Client: My target is a STAS domain-containing protein from Leptospira, possibly just one domain of it: MEISKEDYSVETEKNRGRIKISGTLRLLNVDEYDPIISAIETVLDNSGRGKAVIDIKNLDFLNSAGIASLSRFVAVYDKKNFRNVEIKGNKNRYWQIAFLENVKKLRSEIQTSLE

The starting nanobody is: EVQLLESGGGEVQPGGSLRLSCAASGFTISSYQMSWYRQAPGKQREWVSTILKGGVRVYAESVKGRFTISRDNAKNTLYLQMSSLRAEDTAVYYCAASPPTPRIQLIQNPDSVLYWGQGTLVTVKP

Folding the sequences together gives this model.
């Protein structure tokens, strides 16, 4: 499945518990992130007890509304044990280093990797 | 008196292109989630693509990169530009309107559809 607009895409892999977010996310309102959040939620729900991967290595930019939306999701989502969730980031994106550190403060059991 | 009328189906060679249209009457398509579904002979109807109220486009894995959904709100018409067509794309294609939702699983579920079109046949020769 692919979700897309001019500057970004979100791809989910059939039967694999993987979601890839790419491009530039500068949506004006937190509510505009709802389809992206729903795609992440669907992947996590459908992965059952297996590993789920959120890949942001090709996400070049995420604005404050996007950071708030993703951070809220991480803080409130409770259907899956986050030790089976990994977020893969890019060490060359400074905002991602800080973002992943903050995500671990919200859910210490979540796995994060850079590159 | 809601109607969705598909057109633009036909016969095409593999690798070819077609553009489907869906003219809506009795409601305003900009207020709905508009989708394409398809049904191949002997198979269940499957979701193809949706355009959300905010203009976000969602595609099934089988058609991503080959199909483009769009709409013209002034003409109250939904479109599906199909390219790189394959034999497995042979089906009757249906236009559909659903209530807006951000929930991805509901976007793909035909049970959420309020209005169906009559269908247009696309045949991709083997």
């Amino acid at each position: 499945m692919e979700i897309s607009k001019e500057d970004y895409s979100v791809e989910t892999e059939k039967n694999r518990g993987r979601i890839k977010i790419s491009g530039t996310l500068r949506l004006l309102n937190v509510d505009e992130y709802d389809p992206i959040i729903s795609a992440i939620e669907t992947v996590l729900d459908n992965s059952g007890r297996g590993k789920a991967v959120i890949d942001i290595k090709n996400l070049d930019f995420l604005n404050s509304a996007g950071i708030a939306s993703l951070s809220r999701f991480v803080a409130v989502y409770d259907k899956k044990n986050f030790r089976n969730v990994e977020i893969k980031g890019n060490k060359n994106r400074y905002w991602q280093i800080a973002f992943l550190e903050n995500v671990k403060k919200l859910r210490s059991e979540i796995q994060t990797s850079l590159e | 008196e809601v109607q969705l009328l598909e057109s633009g189906g036909g016969e095409v060679q593999p690798g070819g292109s077609l553009r489907l249209s869906c003219a809506a009457s009795g409601f305003t398509i900009s207020s709905y989630q508009m989708s394409w579904y398809r049904q191949a002979p002997g198979k269940q109807r499957e979701w193809v693509s949706t355009i959300l109220k905010g203009g976000v486009r969602v595609y099934a894995e089988s058609v991503k990169g080959r199909f483009t959904i769009s709409r013209d709100n002034a003409k109250n018409t939904l479109y599906l530009q199909m390219s790189s067509l394959r034999a497995e794309d042979t089906a009757v294609y249906y236009c559909a309107a659903s209530p807006p939702t951000p929930r991805i699983q509901l976007i793909q579920n035909p049970d959420s559809v309020l209005y169906w079109g009559q269908g247009t046949l696309v045949t991709v020769k083997p």

Where do they meet?

Consultant: The site combines target strand residues, chiefly M1 to K5, with a helical face from D31 to T42. The binder's CDR2 pairs backbone to backbone with the strand, R57 with target S4 and Y59 with target E2, while binder V58 rests against target M1 and I3. From CDR3, I104 reaches both strand and helix. Numbering is sequential along each chain, with no antibody scheme. Every structure and binding effect here is computed, not measured.

Client: What happens with R57S and V58I in CDR2?

Consultant: This mutant comes out far behind the start in the prediction. No reliable pose remains, so the strand contacts of both positions cannot be followed. Either substitution could be responsible.

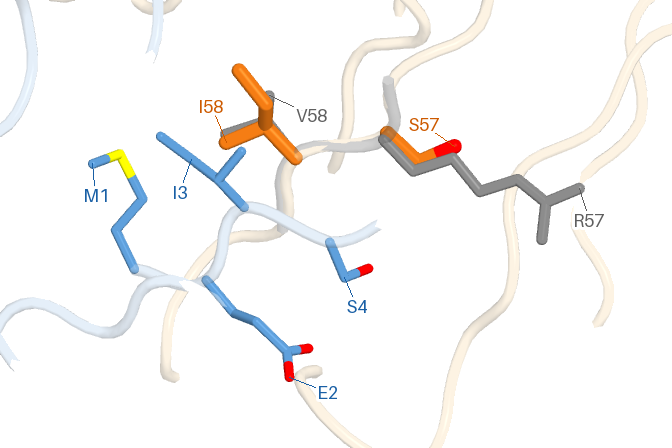
R57S and V58I overlaid on the earlier pose near target M1 to S4, with old side chains gray, new ones orange and target residues blue. In every panel, a dashed line is a polar contact in that particular model; the text follows the consensus of the predictions, so the two can differ.

Client: And R103Y with Q105S, in CDR3?

Consultant: The pair is predicted to be tolerated, without gain, so the start stays the running best. Position 103 still grazes target S38, while 105 loses its faint touch on target T42. Binder W47 also leaves target M1, apparently at little cost.

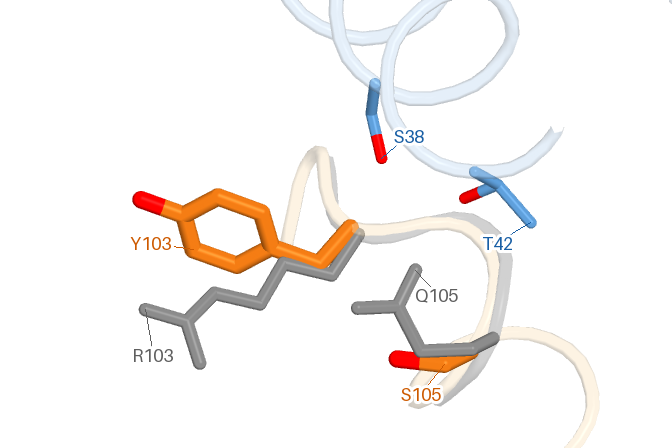
R103Y and Q105S beside target S38 and T42.

Client: What about R57H with R103Y?

Consultant: That is predicted to be very damaging, and no dependable pose emerges. Since R103Y is tolerated in the previous mutant, suspicion falls on R57H. However, R57 bonds to target S4 through its backbone, so the contacts don't explain why arginine would matter.

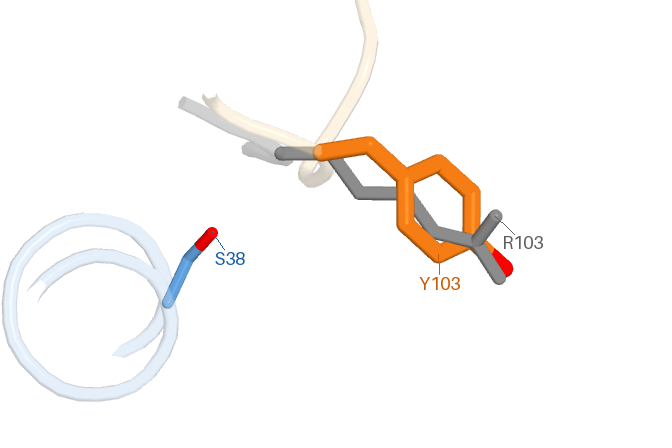
R103Y overlaid on the earlier pose near target S38.

Client: How does G55D with Q105S fare?

Consultant: It comes out ahead in the prediction and becomes the running best. In CDR2, G55 brushes target K5, and the new aspartate brushes both S4 and K5. Binder S105 again makes no lasting contact. These marginal differences don't explain the gain.

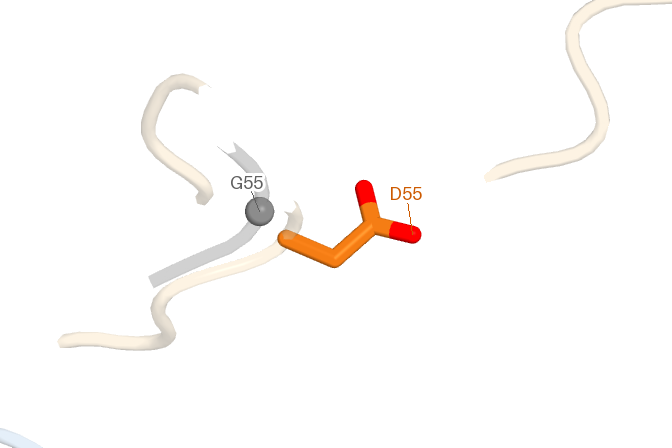
G55D, with no target residue close enough to draw.

Client: Suppose we add L52W and G54N.

Consultant: The prediction puts that far behind, with no trustworthy pose. In the running best's CDR2, L52 lies against target P35, and the G54 backbone bonds to target K5. Tryptophan may be too bulky there, or asparagine may suit the loop poorly.

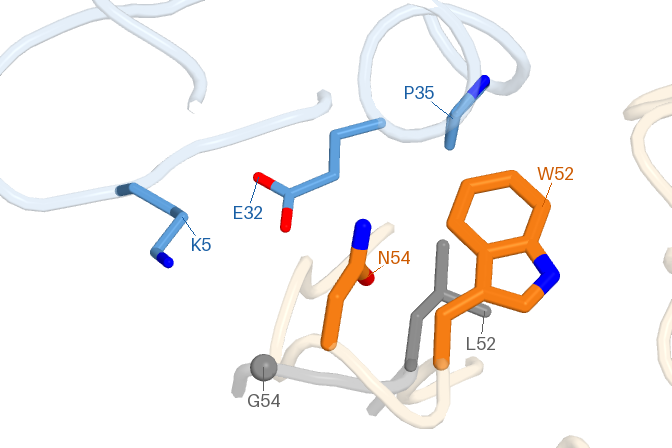
L52W and G54N near target K5, E32 and P35.

Client: What do V56M and V58K do?

Consultant: They are predicted to be severely damaging, leaving the binder's placement uncertain. V56 only skims the target, but V58 sits against its hydrophobic M1 and I3. A charged lysine plausibly fits that patch badly, though V56M may contribute.

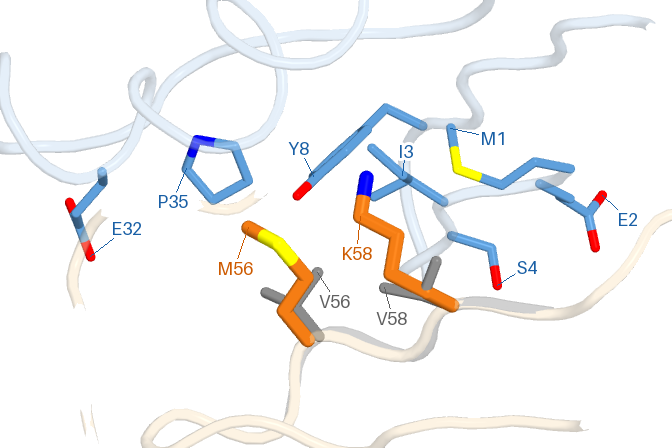
V56M and V58K overlaid on the earlier pose, with target residues including M1, I3 and Y8.

Client: And reverting with D55G, alongside Q108I in CDR3?

Consultant: That comes out about level in the prediction, so the running best stands. Glycine still grazes target K5, position 108 loses a slight touch on target M1, and a salt bridge from binder R103 to target E41 disappears. Neither lost contact looks essential.

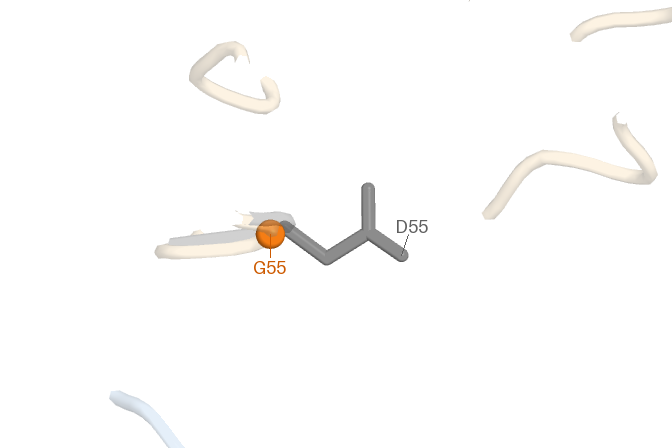
D55G, with no target residue near enough to show.

Client: What about D55G with Y59T?

Consultant: This mutant comes out ahead in the prediction. Threonine keeps tyrosine's backbone bond to target E2, glycine brushes target K5, and binder I104 gains packing against target I3. Threonine favors strand geometry and might steady the pairing, but its effect isn't isolated. The running best is now the start plus Y59T and Q105S.

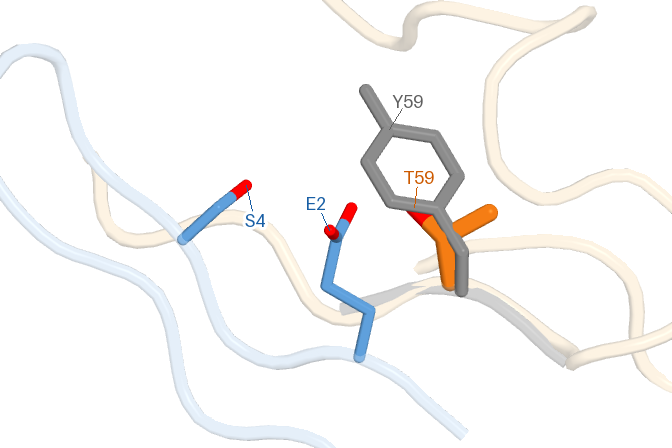
Y59T beside target E2 and S4.

Client: How about I29F in CDR1 with G54Y?

Consultant: The pair is predicted to be advantageous, and both substitutions carry forward. Tyrosine keeps glycine's backbone bond to target K5, adds a hydrogen bond to target D31, and lies against D31 and E32. Binder K53 also gains a salt bridge to D31. Binder position 29 has no steady contact before or after, so tyrosine's reach to the helix is the likelier cause, though unproven.

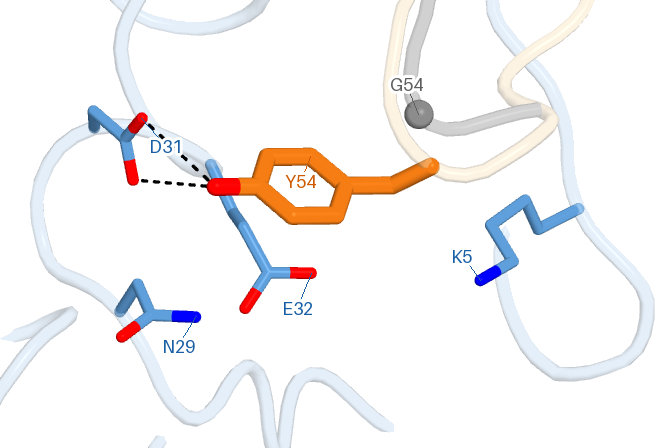
G54Y among target K5, N29, D31 and E32.

Client: What if Y54G and T59Y restore the starting residues?

Consultant: That comes out far behind in the prediction. Both backbone bonds survive, but the contacts of binder 53 and 54 with the target's acidic patch vanish. Binder W47 also loses target M1, and I104 loses target I3. Backbone bonding alone seems insufficient to keep the advantage.

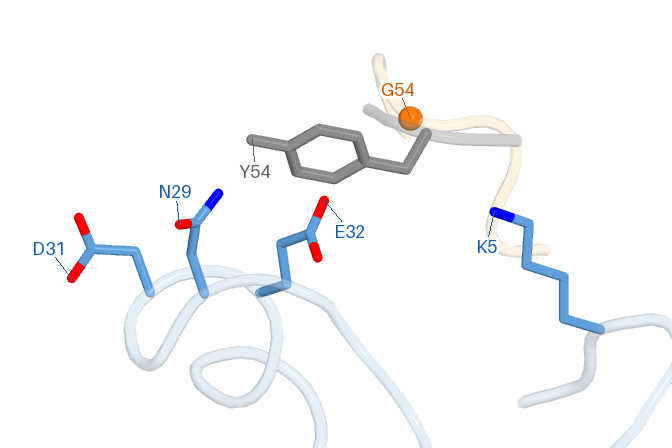
Y54G near target K5, N29, D31 and E32.

Client: And Y54H with I104S?

Consultant: Together they are predicted to be highly damaging. Histidine keeps most of tyrosine's contacts, except the packing against target D31. Serine hydrogen bonds to target S38 and T42 but gives up isoleucine's packing with M1, I3, S38 and A39, while binder P102 loses target P35. Polar bonds probably cannot replace that nonpolar contact, although histidine may share the blame.

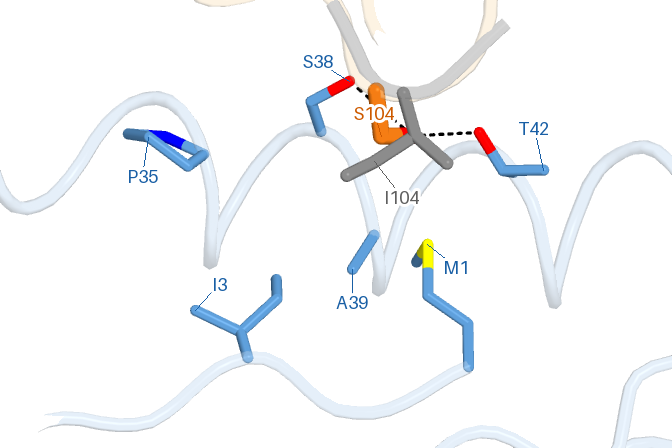
I104S amid target M1, I3, P35, S38, A39 and T42.

Client: How does K53P with V58W do?

Consultant: This mutant falls far behind the running best in the prediction, and its pose is unreliable. Proline has no charge to sustain the salt bridge from K53 to target D31, and it constrains the backbone. Tryptophan may be too large for valine's place against target M1 and I3. Either could account for the loss.

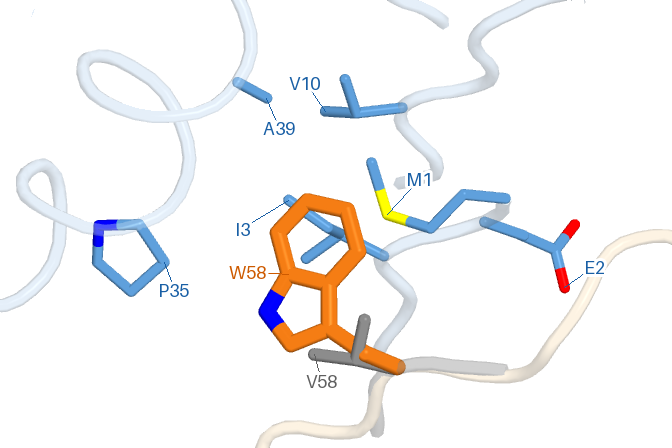
V58W overlaid on the earlier pose, with target residues including M1, I3, P35 and A39.

Client: What does T59Y with I104L give?

Consultant: It comes out behind in the prediction. Leucine touches the same target residues as isoleucine, and position 59 keeps its bond to target E2, so the contacts don't explain it. The result fits a preference for threonine at 59, but side-chain shape at either position could matter.

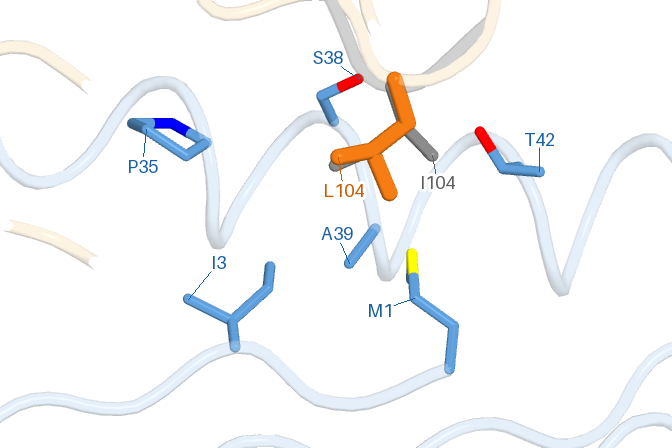
I104L among target M1, I3, P35, S38, A39 and T42.

Client: And R103S with I104V?

Consultant: These substitutions are predicted to be tolerated, with no real change, so the running best stays. Serine skims target S38 just as arginine does. Valine keeps the backbone bond to S38 and still nestles against target M1, S38 and A39, trading I3 for T42. A slightly smaller hydrophobic side chain seems able to fill this space between strand and helix.

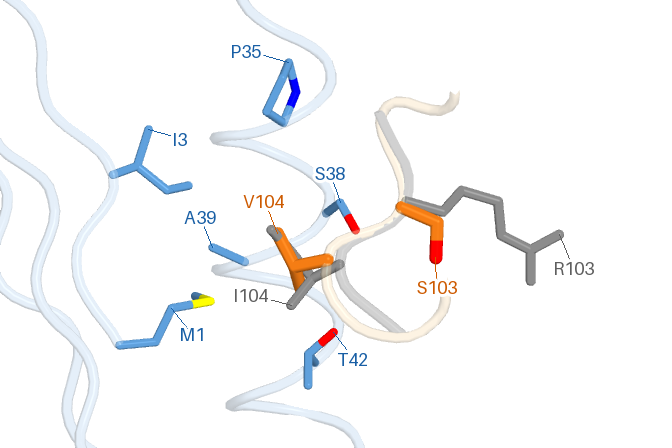
R103S and I104V near target M1, I3, P35, S38, A39 and T42.

Client: What happens with Y54F and T59D?

Consultant: The combination is predicted to be strongly damaging, with no credible placement of the binder. Phenylalanine lacks the hydroxyl that presumably gives Y54 its hydrogen bond to target D31. Aspartate suits strands poorly and would put a negative charge where T59 pairs with the acidic target E2. Both explanations are plausible, and this mutant cannot separate them.

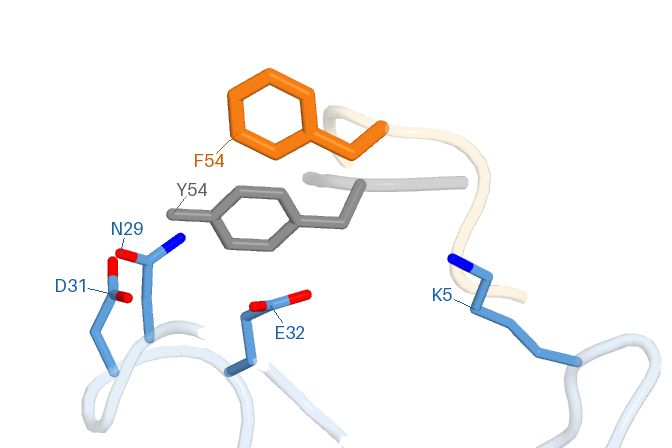
Y54F overlaid on the earlier pose near target K5, N29, D31 and E32.

Client: And Y54G with V56I?

Consultant: The prediction places it behind the running best. Glycine retains the backbone bond to target K5 but no longer reaches D31 or E32, and binder K53 again loses its salt bridge. Where V56 rests firmly against target K5, isoleucine only brushes I3, S4, K5 and Y8. The salt bridge disappears in both Y54G mutants, which suggests that tyrosine helps hold K53 near the helix.

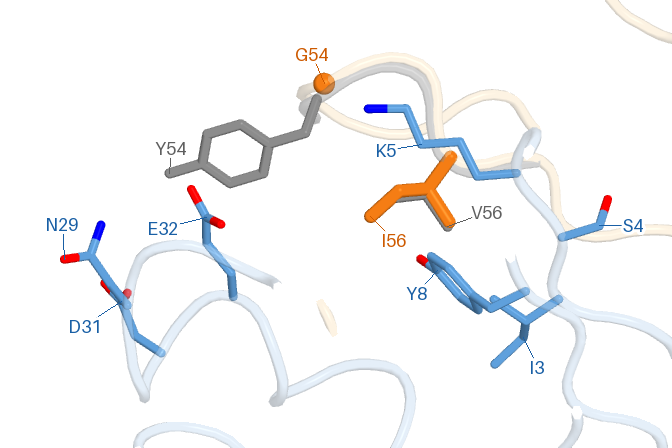
Y54G and V56I, with target residues including K5, Y8, D31 and E32.

Client: Which design ranks highest overall?

Consultant: The one carrying I29F, G54Y, Y59T and Q105S. It comes out far ahead of the start in the prediction, with a confidently modelled interface. Its sequence is: EVQLLESGGGEVQPGGSLRLSCAASGFTFSSYQMSWYRQAPGKQREWVSTILKYGVRVTAESVKGRFTISRDNAKNTLYLQMSSLRAEDTAVYYCAASPPTPRISLIQNPDSVLYWGQGTLVTVKP

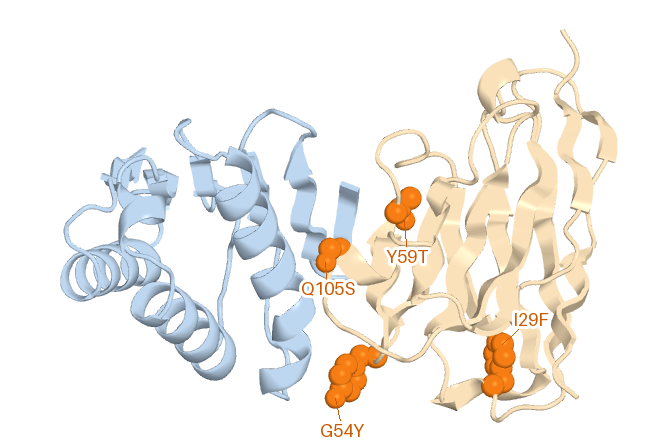
The whole final complex, with the target pale blue, the binder pale orange and the side chains of I29F, G54Y, Y59T and Q105S as orange spheres.

Client: So what does this target want from a binder?

Consultant: The predictions favor a CDR2 that pairs with the target strand through the backbones of 57 and 59, with arginine at 57 and threonine at 59. Valine at 58 covers target M1 and I3, while framework W47, E61 and K64 hold the same end of the strand. At the helix, they favor tyrosine at 54 and lysine at 53 facing the acidic patch of target D31 and E32, with binder L52 and P102 against target P35. Position 104 appears to need a branched hydrophobic side chain, isoleucine or valine. Binder positions 55, 103, 105 and 108 look more permissive.

The predictions argue against replacing R57 or V58, putting bulk at 52 or proline at 53, removing tyrosine from 54, placing an acid at 59, or making 104 polar. Because the substitutions come in pairs, each of these single-position preferences remains an inference.